Scientist: The target is Cas2, a bacterial CRISPR-associated endoribonuclease, and the binder is a nanobody. Cas2 is best known for working with Cas1 when bacteria store new CRISPR spacers. Here are the two starting sequences.
Target, Cas2: MKATHYLVSYDIADDKRLRKVARIMEDFGERVLYSVFECHLTPVQLEALRRSVEPILDPLEDSVRYYPICERCEKHIEHLGRDKKFLRRKEFEIL
Binder, starting nanobody: QVQLQESGGGLVQAGGSLRLSCAASGNTDGIVVVGWYRQAPGKEREFVAAIFSVGLTEYADSVKGRFTISRDNAKNTVYLQMNSLKPEDTAVYYCASGNRRYWGQGTQVTVSS

The predicted pose of the binder on its target:
Amino acid sequence: MKATHYLVSYDIADDKRLRKVARIMEDFGERVLYSVFECHLTPVQLEALRRSVEPILDPLEDSVRYYPICERCEKHIEHLGRDKKFLRRKEFEIL
Amino acid sequence: QVQLQESGGGLVQAGGSLRLSCAASGNTDGIVVVGWYRQAPGKEREFVAAIFSVGLTEYADSVKGRFTISRDNAKNTVYLQMNSLKPEDTAVYYCASGNRRYWGQGTQVTVSS
């Protein structure tokens, strides 16, 4: 199965839950902003990420969003600022 | 820091089986994925199989139905059972964890026809 580029963004109210989610995200992608990761995930890998993260969340206070980014749109991502940790597809992918 | 050690490689006839082990030590808390990769001479390292802490598994198409990845959490060890081996499976096999941040040194698998 082909991997899809995902932007994963989360807003988590509790510091303990936040640290747990961030630690899990490190195994699936690269942090690009404080609570935003870029990942290259196959359907199985996306499912694994969901099953690892979503049970931690408090549904009344927390949210997570998974944004698939098409290949065409990926070429047009712009960034500005200090930390340019690009998602390096081959080094990240579990494929 | 996590240290990974592969074992179980060797020489086997085509059609045979081997079981590789990847033992993890050090700070293994929070590792959610372990994978196997292989590299044949003159080729790029390629994905073979992965197992996630939530129980899901993923396989390269070339090994589906022949290889099985499994995990023994009590031993911090991941296994790759390789059945129906073919000469094209000949490679150095590496285990990796933590989004490929940690790698073992590799174990040679040679499949003779």
What does the site look like?

Colleague: It is mostly two helical stretches of the target, one from Arg23 to Phe28 and one from Val44 to Ser52, with Thr42, Gly29 and Glu30 close by. It mixes acidic residues (Glu26, Asp27, Glu30), greasy ones (Ile24, Phe28, Ala48) and a basic one, Arg51. The starting nanobody also reaches the target's tail, from Lys90 to Leu95. Binder numbers simply count along the chain, not by an antibody scheme. Everything here, structures and outcomes alike, is computed, and no experiment has tested any of it.

Scientist: The first change is V32A, in CDR1. What does Val32 do beforehand?

Colleague: Its side chain lies against the target's Ile24, Asp27 and Phe28, and its backbone hydrogen-bonds to Asp27. With alanine, the design is level with the start in the prediction, so the start remains the incumbent. Ala32 keeps the backbone bond and touches Asp27 and Phe28, but not Ile24. Perhaps the smaller side chain gives up little that matters here.

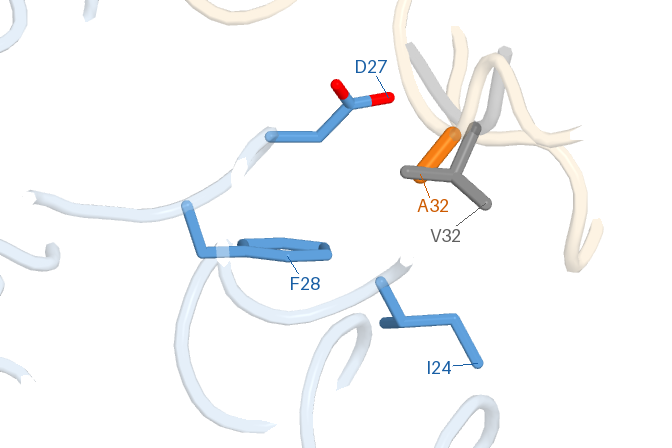
V32A, with the old side chain in gray, the new one in orange and the target's Ile24, Asp27 and Phe28 in blue. Only one of the repeated predictions is pictured each time, with dashes for its possible hydrogen bonds; the discussion ignores those that don't recur across predictions.

Scientist: Next, two changes at once: V54D in CDR2 and R100A in CDR3.

Colleague: Val54 rests on the target's Ala48 and Arg51, with a backbone hydrogen bond to Arg51. Arg100 uses its side chain to hydrogen-bond to the backbone of the target's Lys90 and Glu93. The pair is predicted to bind far worse, and the incumbent stays. The model finds no reliable placement, so there are no new contacts to read. Alanine cannot make Arg100's side-chain hydrogen bonds, which may contribute, but nothing here separates the two changes.

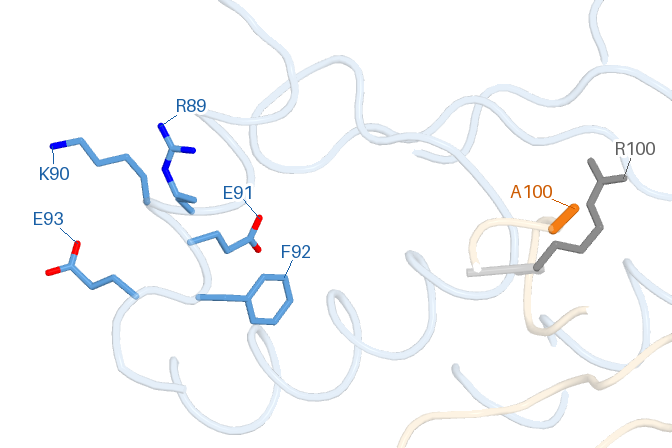
R100A, with the target's Arg89, Lys90, Glu91, Phe92 and Glu93.

Scientist: Then D29Y in CDR1 together with E58I in CDR2?

Colleague: Asp29 sits only loosely near the target's Arg23. Glu58 does more: it hydrogen-bonds to Thr42 and Gln45 and also lies against Val44. This double change is a far poorer predicted binder, and it is dropped. Again the model cannot settle on a pose. Isoleucine's side chain cannot hydrogen-bond as Glu58's does, which is a plausible part of the loss, though the tyrosine may share the blame.

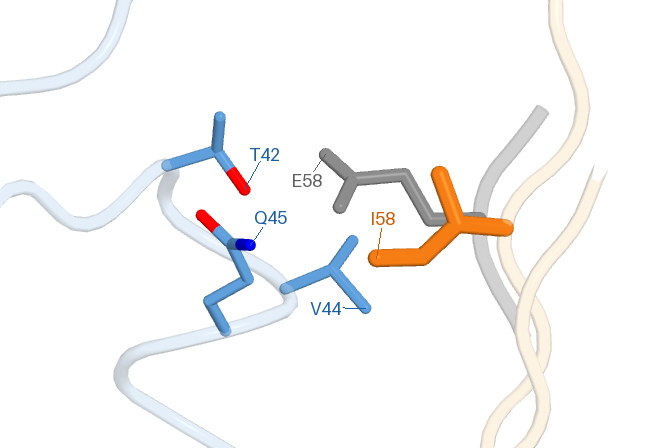
E58I, with the target's Thr42, Val44 and Gln45.

Scientist: The next step stays within CDR1: I31V and V34M. Do those residues touch the target?

Colleague: Hardly. Ile31 is just within reach of Arg23 and Asp27, and Val34 has no lasting contact. The pair comes out ahead in the prediction, by a plain margin, and becomes the new incumbent. The two new side chains touch no more than the old ones did. The differences are elsewhere: the binder's Asn99 gains hydrogen bonds to the backbone of the target's Glu26 and Gly29, and Glu58 shifts from Thr42 towards Leu95, while Leu56 loses Arg51. The effect may be indirect, and the two changes cannot be told apart.

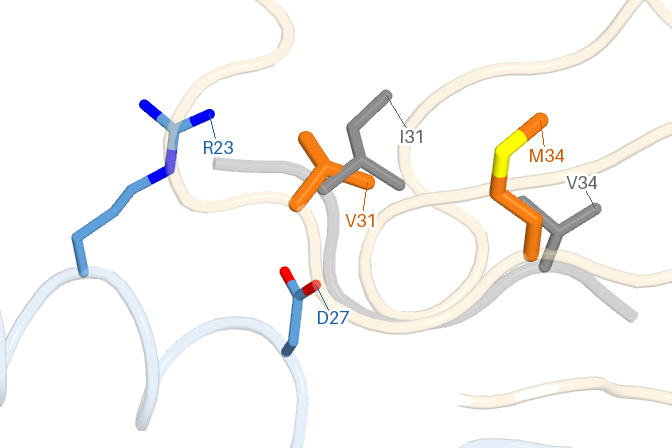
I31V and V34M, with the target's Arg23 and Asp27.

Scientist: On that incumbent, V33G and N99D are made together.

Colleague: Val33 touches the target's Asp27 and hydrogen-bonds to it through its backbone. Asn99 has its two new backbone partners, Glu26 and Gly29, and lies against Asp27 and Ile94. The combination is predicted to bind far worse, so the incumbent holds. No trustworthy pose emerges. Aspartate puts a negative charge beside the target's acidic Glu26 and Asp27, where repulsion is likely, but the glycine could matter as much.

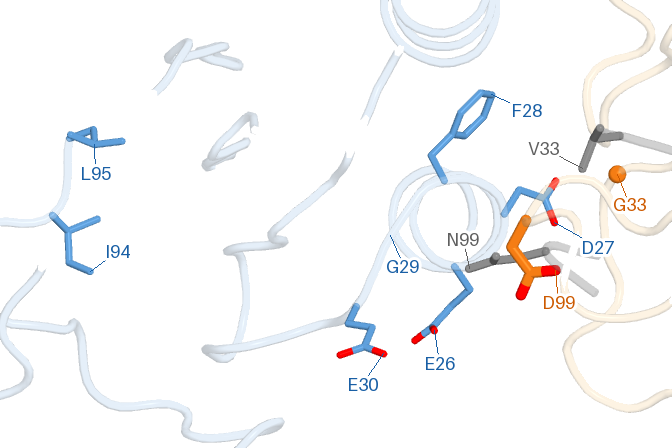
V33G and N99D, with the target's Glu26, Asp27, Phe28, Gly29, Glu30, Ile94 and Leu95.

Scientist: What about R101K, which keeps the positive charge?

Colleague: Arg101, in CDR3, forms a salt bridge with the target's Asp27 and hydrogen-bonds to the backbone of Glu26, despite having the like-charged Arg23 nearby. Lysine there is a poorer predicted binder, and arginine is kept. Lys101 holds no lasting contact with the target. Positive charge alone seems not to be enough; arginine can make more hydrogen bonds than lysine, which may be the difference.

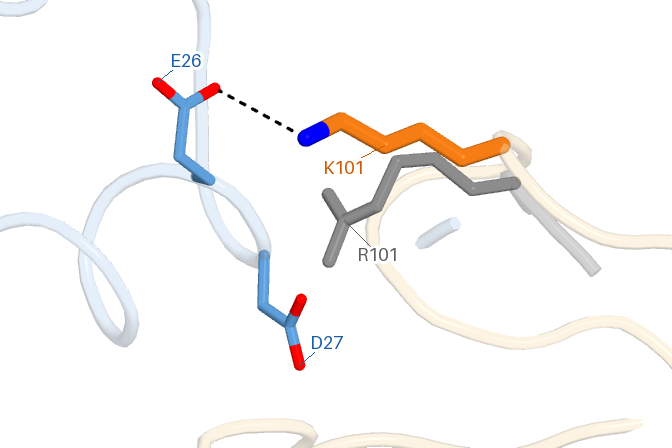
R101K, with the target's Glu26 and Asp27.

Scientist: Now D29G alone.

Colleague: In this incumbent, Asp29's backbone hydrogen-bonds to the target's Arg23. The glycine version comes out behind in the prediction, clearly though not drastically, and is not carried forward. Gly29 loses that bond, and Asn99 loses its hydrogen bond to Glu26 and its contact with Ile94. Glycine also removes a negative charge near Arg23, which may be part of the reason.

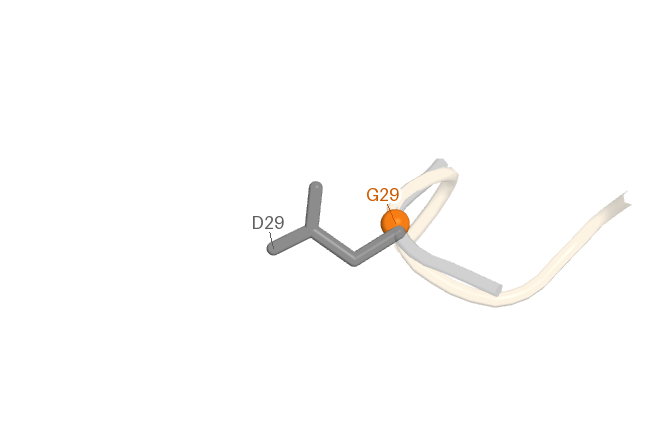
D29G, with no target residue close enough to be drawn.

Scientist: And D29P with L56Y?

Colleague: Asp29 has the same backbone bond to Arg23, and Leu56, in CDR2, nestles against the target's Val44, Glu47 and Ala48. Together the changes make a far poorer predicted binder, and the incumbent is unchanged. The model offers no dependable pose. Tyrosine is bulkier and more polar than leucine, so it may suit that spot badly, but the proline is an equally open suspect.

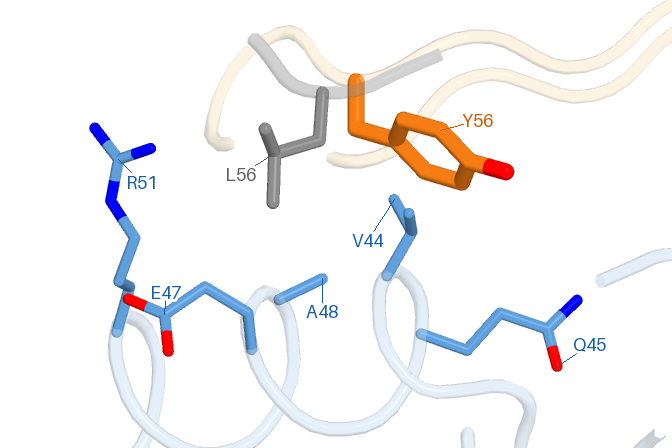
L56Y, with the target's Val44, Gln45, Glu47, Ala48 and Arg51.

Scientist: V33M puts a longer greasy side chain in the middle of CDR1. What is there to lose?

Colleague: Val33's touch on the target's Asp27 and its backbone hydrogen bond to the same residue. The methionine version is predicted to bind worse, and valine stays. Met33 keeps the backbone bond but not the side-chain contact. Elsewhere, Arg101 gains a salt bridge with Glu26 and Asn99 a hydrogen bond to Glu30, while Tyr37 and Ala50 come away from Leu95 and Phe52 from Ile94. Methionine's extra length may be hard to accommodate.

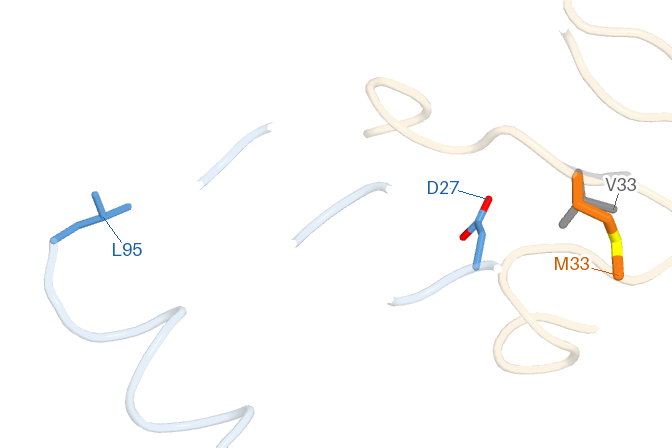
V33M, with the target's Asp27 and Leu95.

Scientist: Back to position 101, with R101G.

Colleague: This removes the whole side chain that pairs with the target's Asp27 and bonds to the backbone of Glu26. The result falls far behind in the prediction, further than lysine did, and the incumbent survives. There is no pose to rely on. Glycine has neither charge nor side-chain hydrogen bonds to offer this acidic patch, which probably explains the loss.

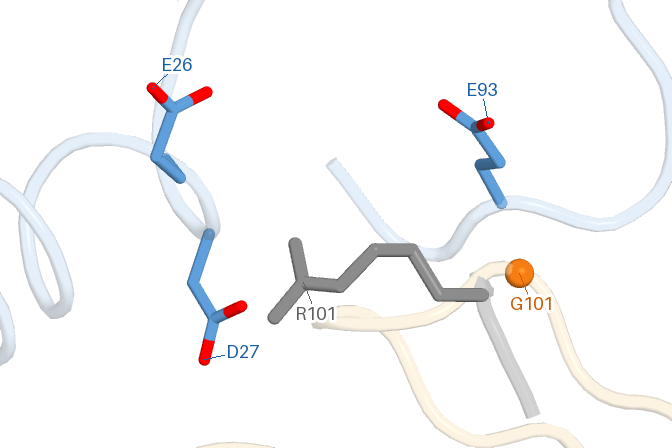
R101G, with the target's Glu26, Asp27 and Glu93.

Scientist: V32A comes up again, this time on the incumbent with Val31 and Met34. Is Val32 placed as before?

Colleague: Yes: it lies against the target's Ile24, Asp27 and Phe28, with its backbone bonded to Asp27. This time alanine is a better predicted binder, and the design carrying it becomes the incumbent. Ala32 again keeps the backbone bond and gives up Ile24. Val54 also gains contact with Ser52, while Arg100 loses Ile94. The contacts do not say why the same change counts for more here; it may depend on the neighboring CDR1 residues.

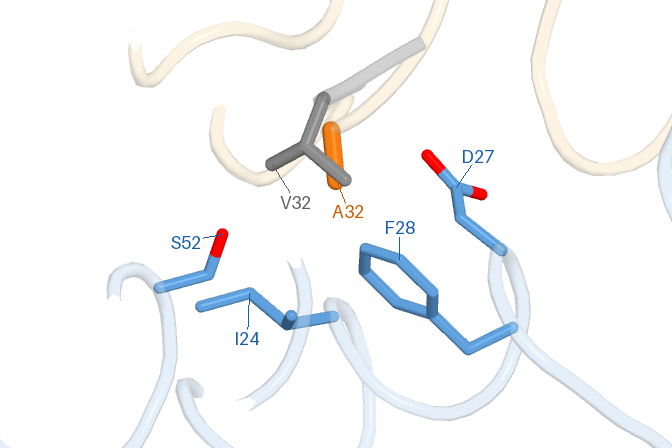
V32A on the later design, with the target's Ile24, Asp27, Phe28 and Ser52.

Scientist: Next, two glycines become aspartates: G35D at the end of CDR1 and G55D in CDR2.

Colleague: Neither glycine has a lasting contact with the target. The pair is predicted to bind better, and it is carried forward as the new incumbent. Asp35 still touches nothing on the target, and Asp55 comes only loosely near Arg51, where opposite charges may help a little. Asp29 and Val33 regain their backbone hydrogen bonds to Arg23 and Asp27, while Tyr37, Phe47 and Ala50 let go of Leu95. Which aspartate matters is unresolved.

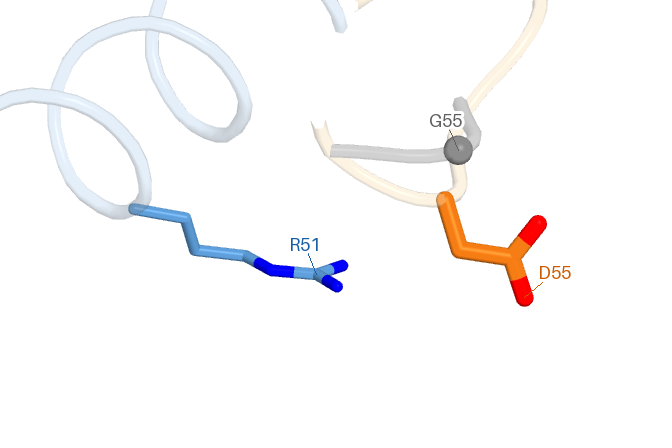
G55D, with the target's Arg51.

Scientist: S53V and V54E come next, side by side in CDR2.

Colleague: Ser53 is only near the target's Ser52, whereas Val54 sits on Ala48 and Arg51. The double change comes out far behind in the prediction and is discarded. Yet the contacts look respectable: Val53 reaches Ala48 and Arg51, and Glu54 forms a salt bridge with Arg51. Glu54 does lose Ala48, and a charged side chain may be costly beside that greasy residue. Otherwise the contacts do not explain so large a drop, and the two changes stay entangled.

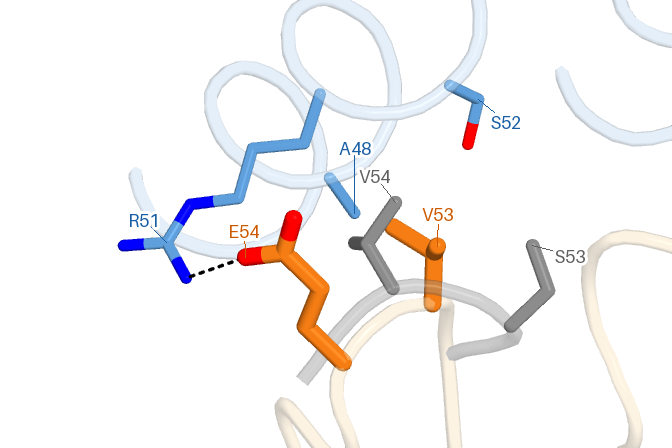
S53V and V54E, with the target's Ala48, Arg51 and Ser52.

Scientist: V33Y tries an aromatic at position 33.

Colleague: Val33 now touches both Asp27 and Phe28 of the target and keeps its backbone bond to Asp27. Tyrosine makes a far poorer predicted binder, so valine remains. Tyr33 still touches both residues, and its side chain hydrogen-bonds to the backbone of Asp27, but Val33's own backbone bond is gone. The likeliest reason is size: tyrosine is much larger than valine.

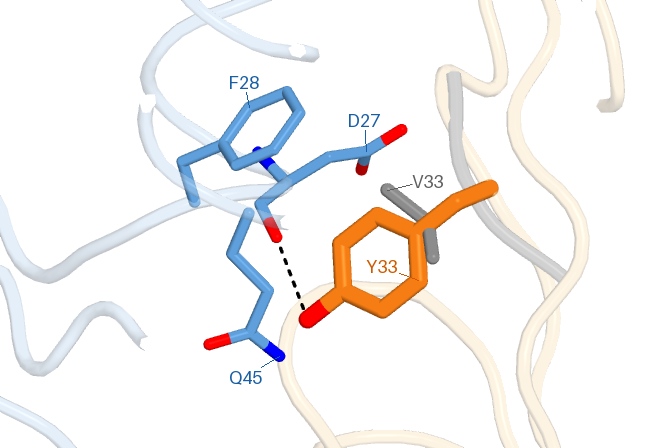
V33Y, with the target's Asp27, Phe28 and Gln45.

Scientist: L56F, on its own?

Colleague: Leu56 rests on the target's Glu47, Ala48 and Arg51. Phenylalanine is predicted to bind far worse, and the incumbent keeps its leucine. The model has no firm pose for Phe56. Since phenylalanine is greasy too, its bulk or flat ring is the likelier problem.

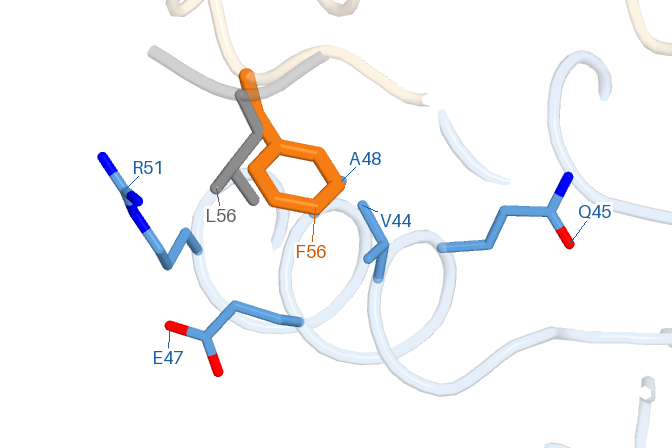
L56F, laid onto the earlier design's pose, with the target's Val44, Gln45, Glu47, Ala48 and Arg51.

Scientist: V31I and A32V put the starting residues back at both positions.

Colleague: Val31 is only near Arg23 and Asp27; Ala32 touches Asp27 and bonds to it through its backbone. With both reversed, the design is a far poorer predicted binder, and the incumbent stands. Val32 does regain Ile24 and Phe28, adds Ser52 and keeps its backbone bond. But Phe52 comes off Phe28, and Val54 off Ala48 and Arg51. The bulkier pair may disturb CDR2's fit, though the two reversals are not separated.

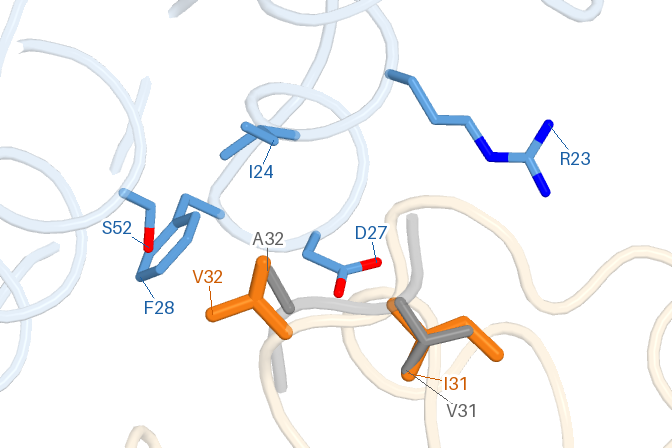
V31I and A32V, with the target's Arg23, Ile24, Asp27, Phe28 and Ser52.

Scientist: D29E keeps the charge and adds length.

Colleague: Asp29's contact is the backbone hydrogen bond to the target's Arg23. Glutamate is even with the incumbent in the prediction, so aspartate is retained. Glu29 makes the same backbone bond, and the preserved negative charge fits with the lack of change.

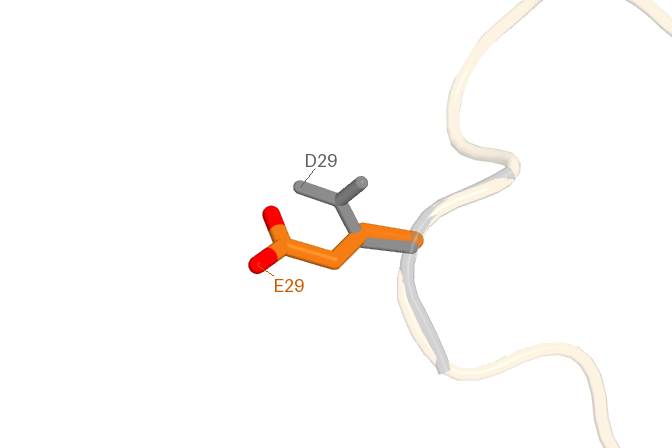
D29E, with no target residue close enough to be drawn.

Scientist: And N99H, in CDR3?

Colleague: Asn99 lies against the target's Asp27 and Gly29. Histidine neither gains nor loses noticeably in the prediction, and the incumbent is kept. His99 spreads further, onto Phe28 and Glu30 as well, and Glu58 gains a hydrogen bond to Gln45. The contacts do not show why this extra reach brings no benefit.

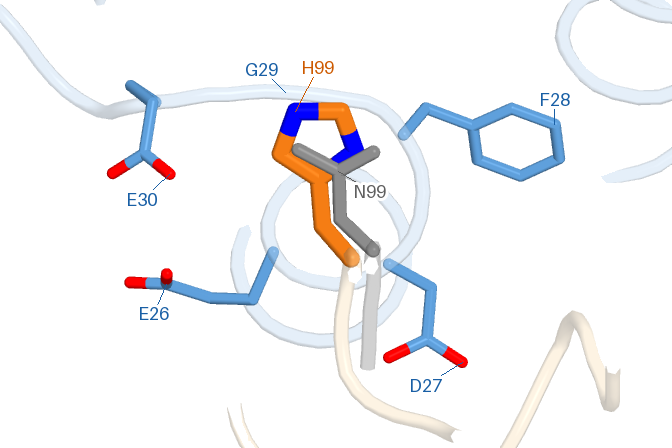
N99H, with the target's Glu26, Asp27, Phe28, Gly29 and Glu30.

Scientist: F52W swaps one aromatic for a larger one in CDR2.

Colleague: Phe52 fits against the target's Phe28, Gln45 and Ala48. Tryptophan comes out far behind in the prediction, and phenylalanine stays. No reliable pose is found for Trp52. Its greater size is the probable obstacle, since the aromatic character is kept.

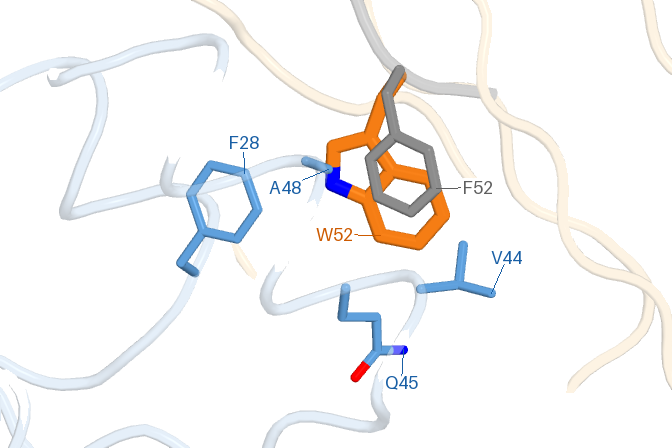
F52W, with the target's Phe28, Val44, Gln45 and Ala48.

Scientist: So where does the series end?

Colleague: With the incumbent from the paired aspartate step, the best design overall. It carries I31V, V32A, V34M, G35D and G55D, and is predicted to bind far better than the start.
Final nanobody: QVQLQESGGGLVQAGGSLRLSCAASGNTDGVAVMDWYRQAPGKEREFVAAIFSVDLTEYADSVKGRFTISRDNAKNTVYLQMNSLKPEDTAVYYCASGNRRYWGQGTQVTVSS

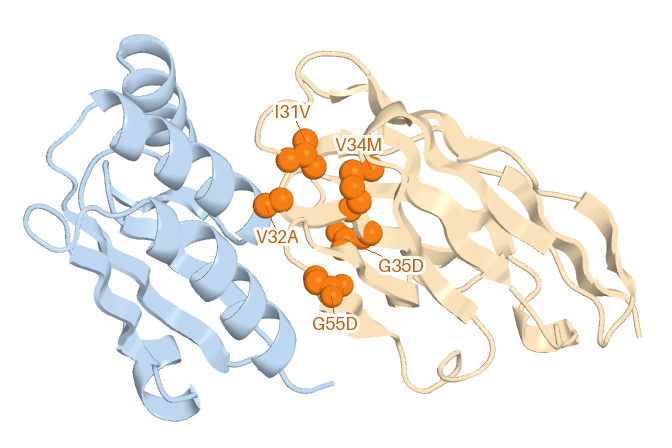
The whole final complex, with the target in pale blue, the binder in pale orange and the side chains that differ from the start as orange spheres.

Scientist: What does this target want from a binder, then?

Colleague: The predictions favor a compact CDR1 against the helix around Asp27. Position 33 suits valine: methionine and tyrosine each do worse alone. Position 32 does well with alanine, although its benefit appears only in the later design. Position 29 favors a negative charge near the target's Arg23, since glutamate matches aspartate and glycine does not.

Scientist: And CDR2, against the second helix?

Colleague: It favors greasy side chains of the right size: Phe52 over tryptophan and Leu56 over phenylalanine. Val54 looks worth keeping, since both acidic replacements fare badly, but each came with a second change. Glu58 suits the polar spot around Thr42, with the same caution.

Scientist: Which leaves CDR3.

Colleague: Arg101 is the clearest case for charge. In the final model it forms salt bridges with the target's Glu26 and Glu30, and neither lysine nor glycine replaces it. Asparagine or histidine serves at 99; aspartate there is suspect but was never tested alone. So the predictions favor arginine facing the acidic patch, snug greasy residues on the helix around Ala48, and small side chains in the middle of CDR1. They advise against extra bulk at 33, 52 and 56, and against trusting a new contact by itself, because several changes that add contacts bring no predicted gain.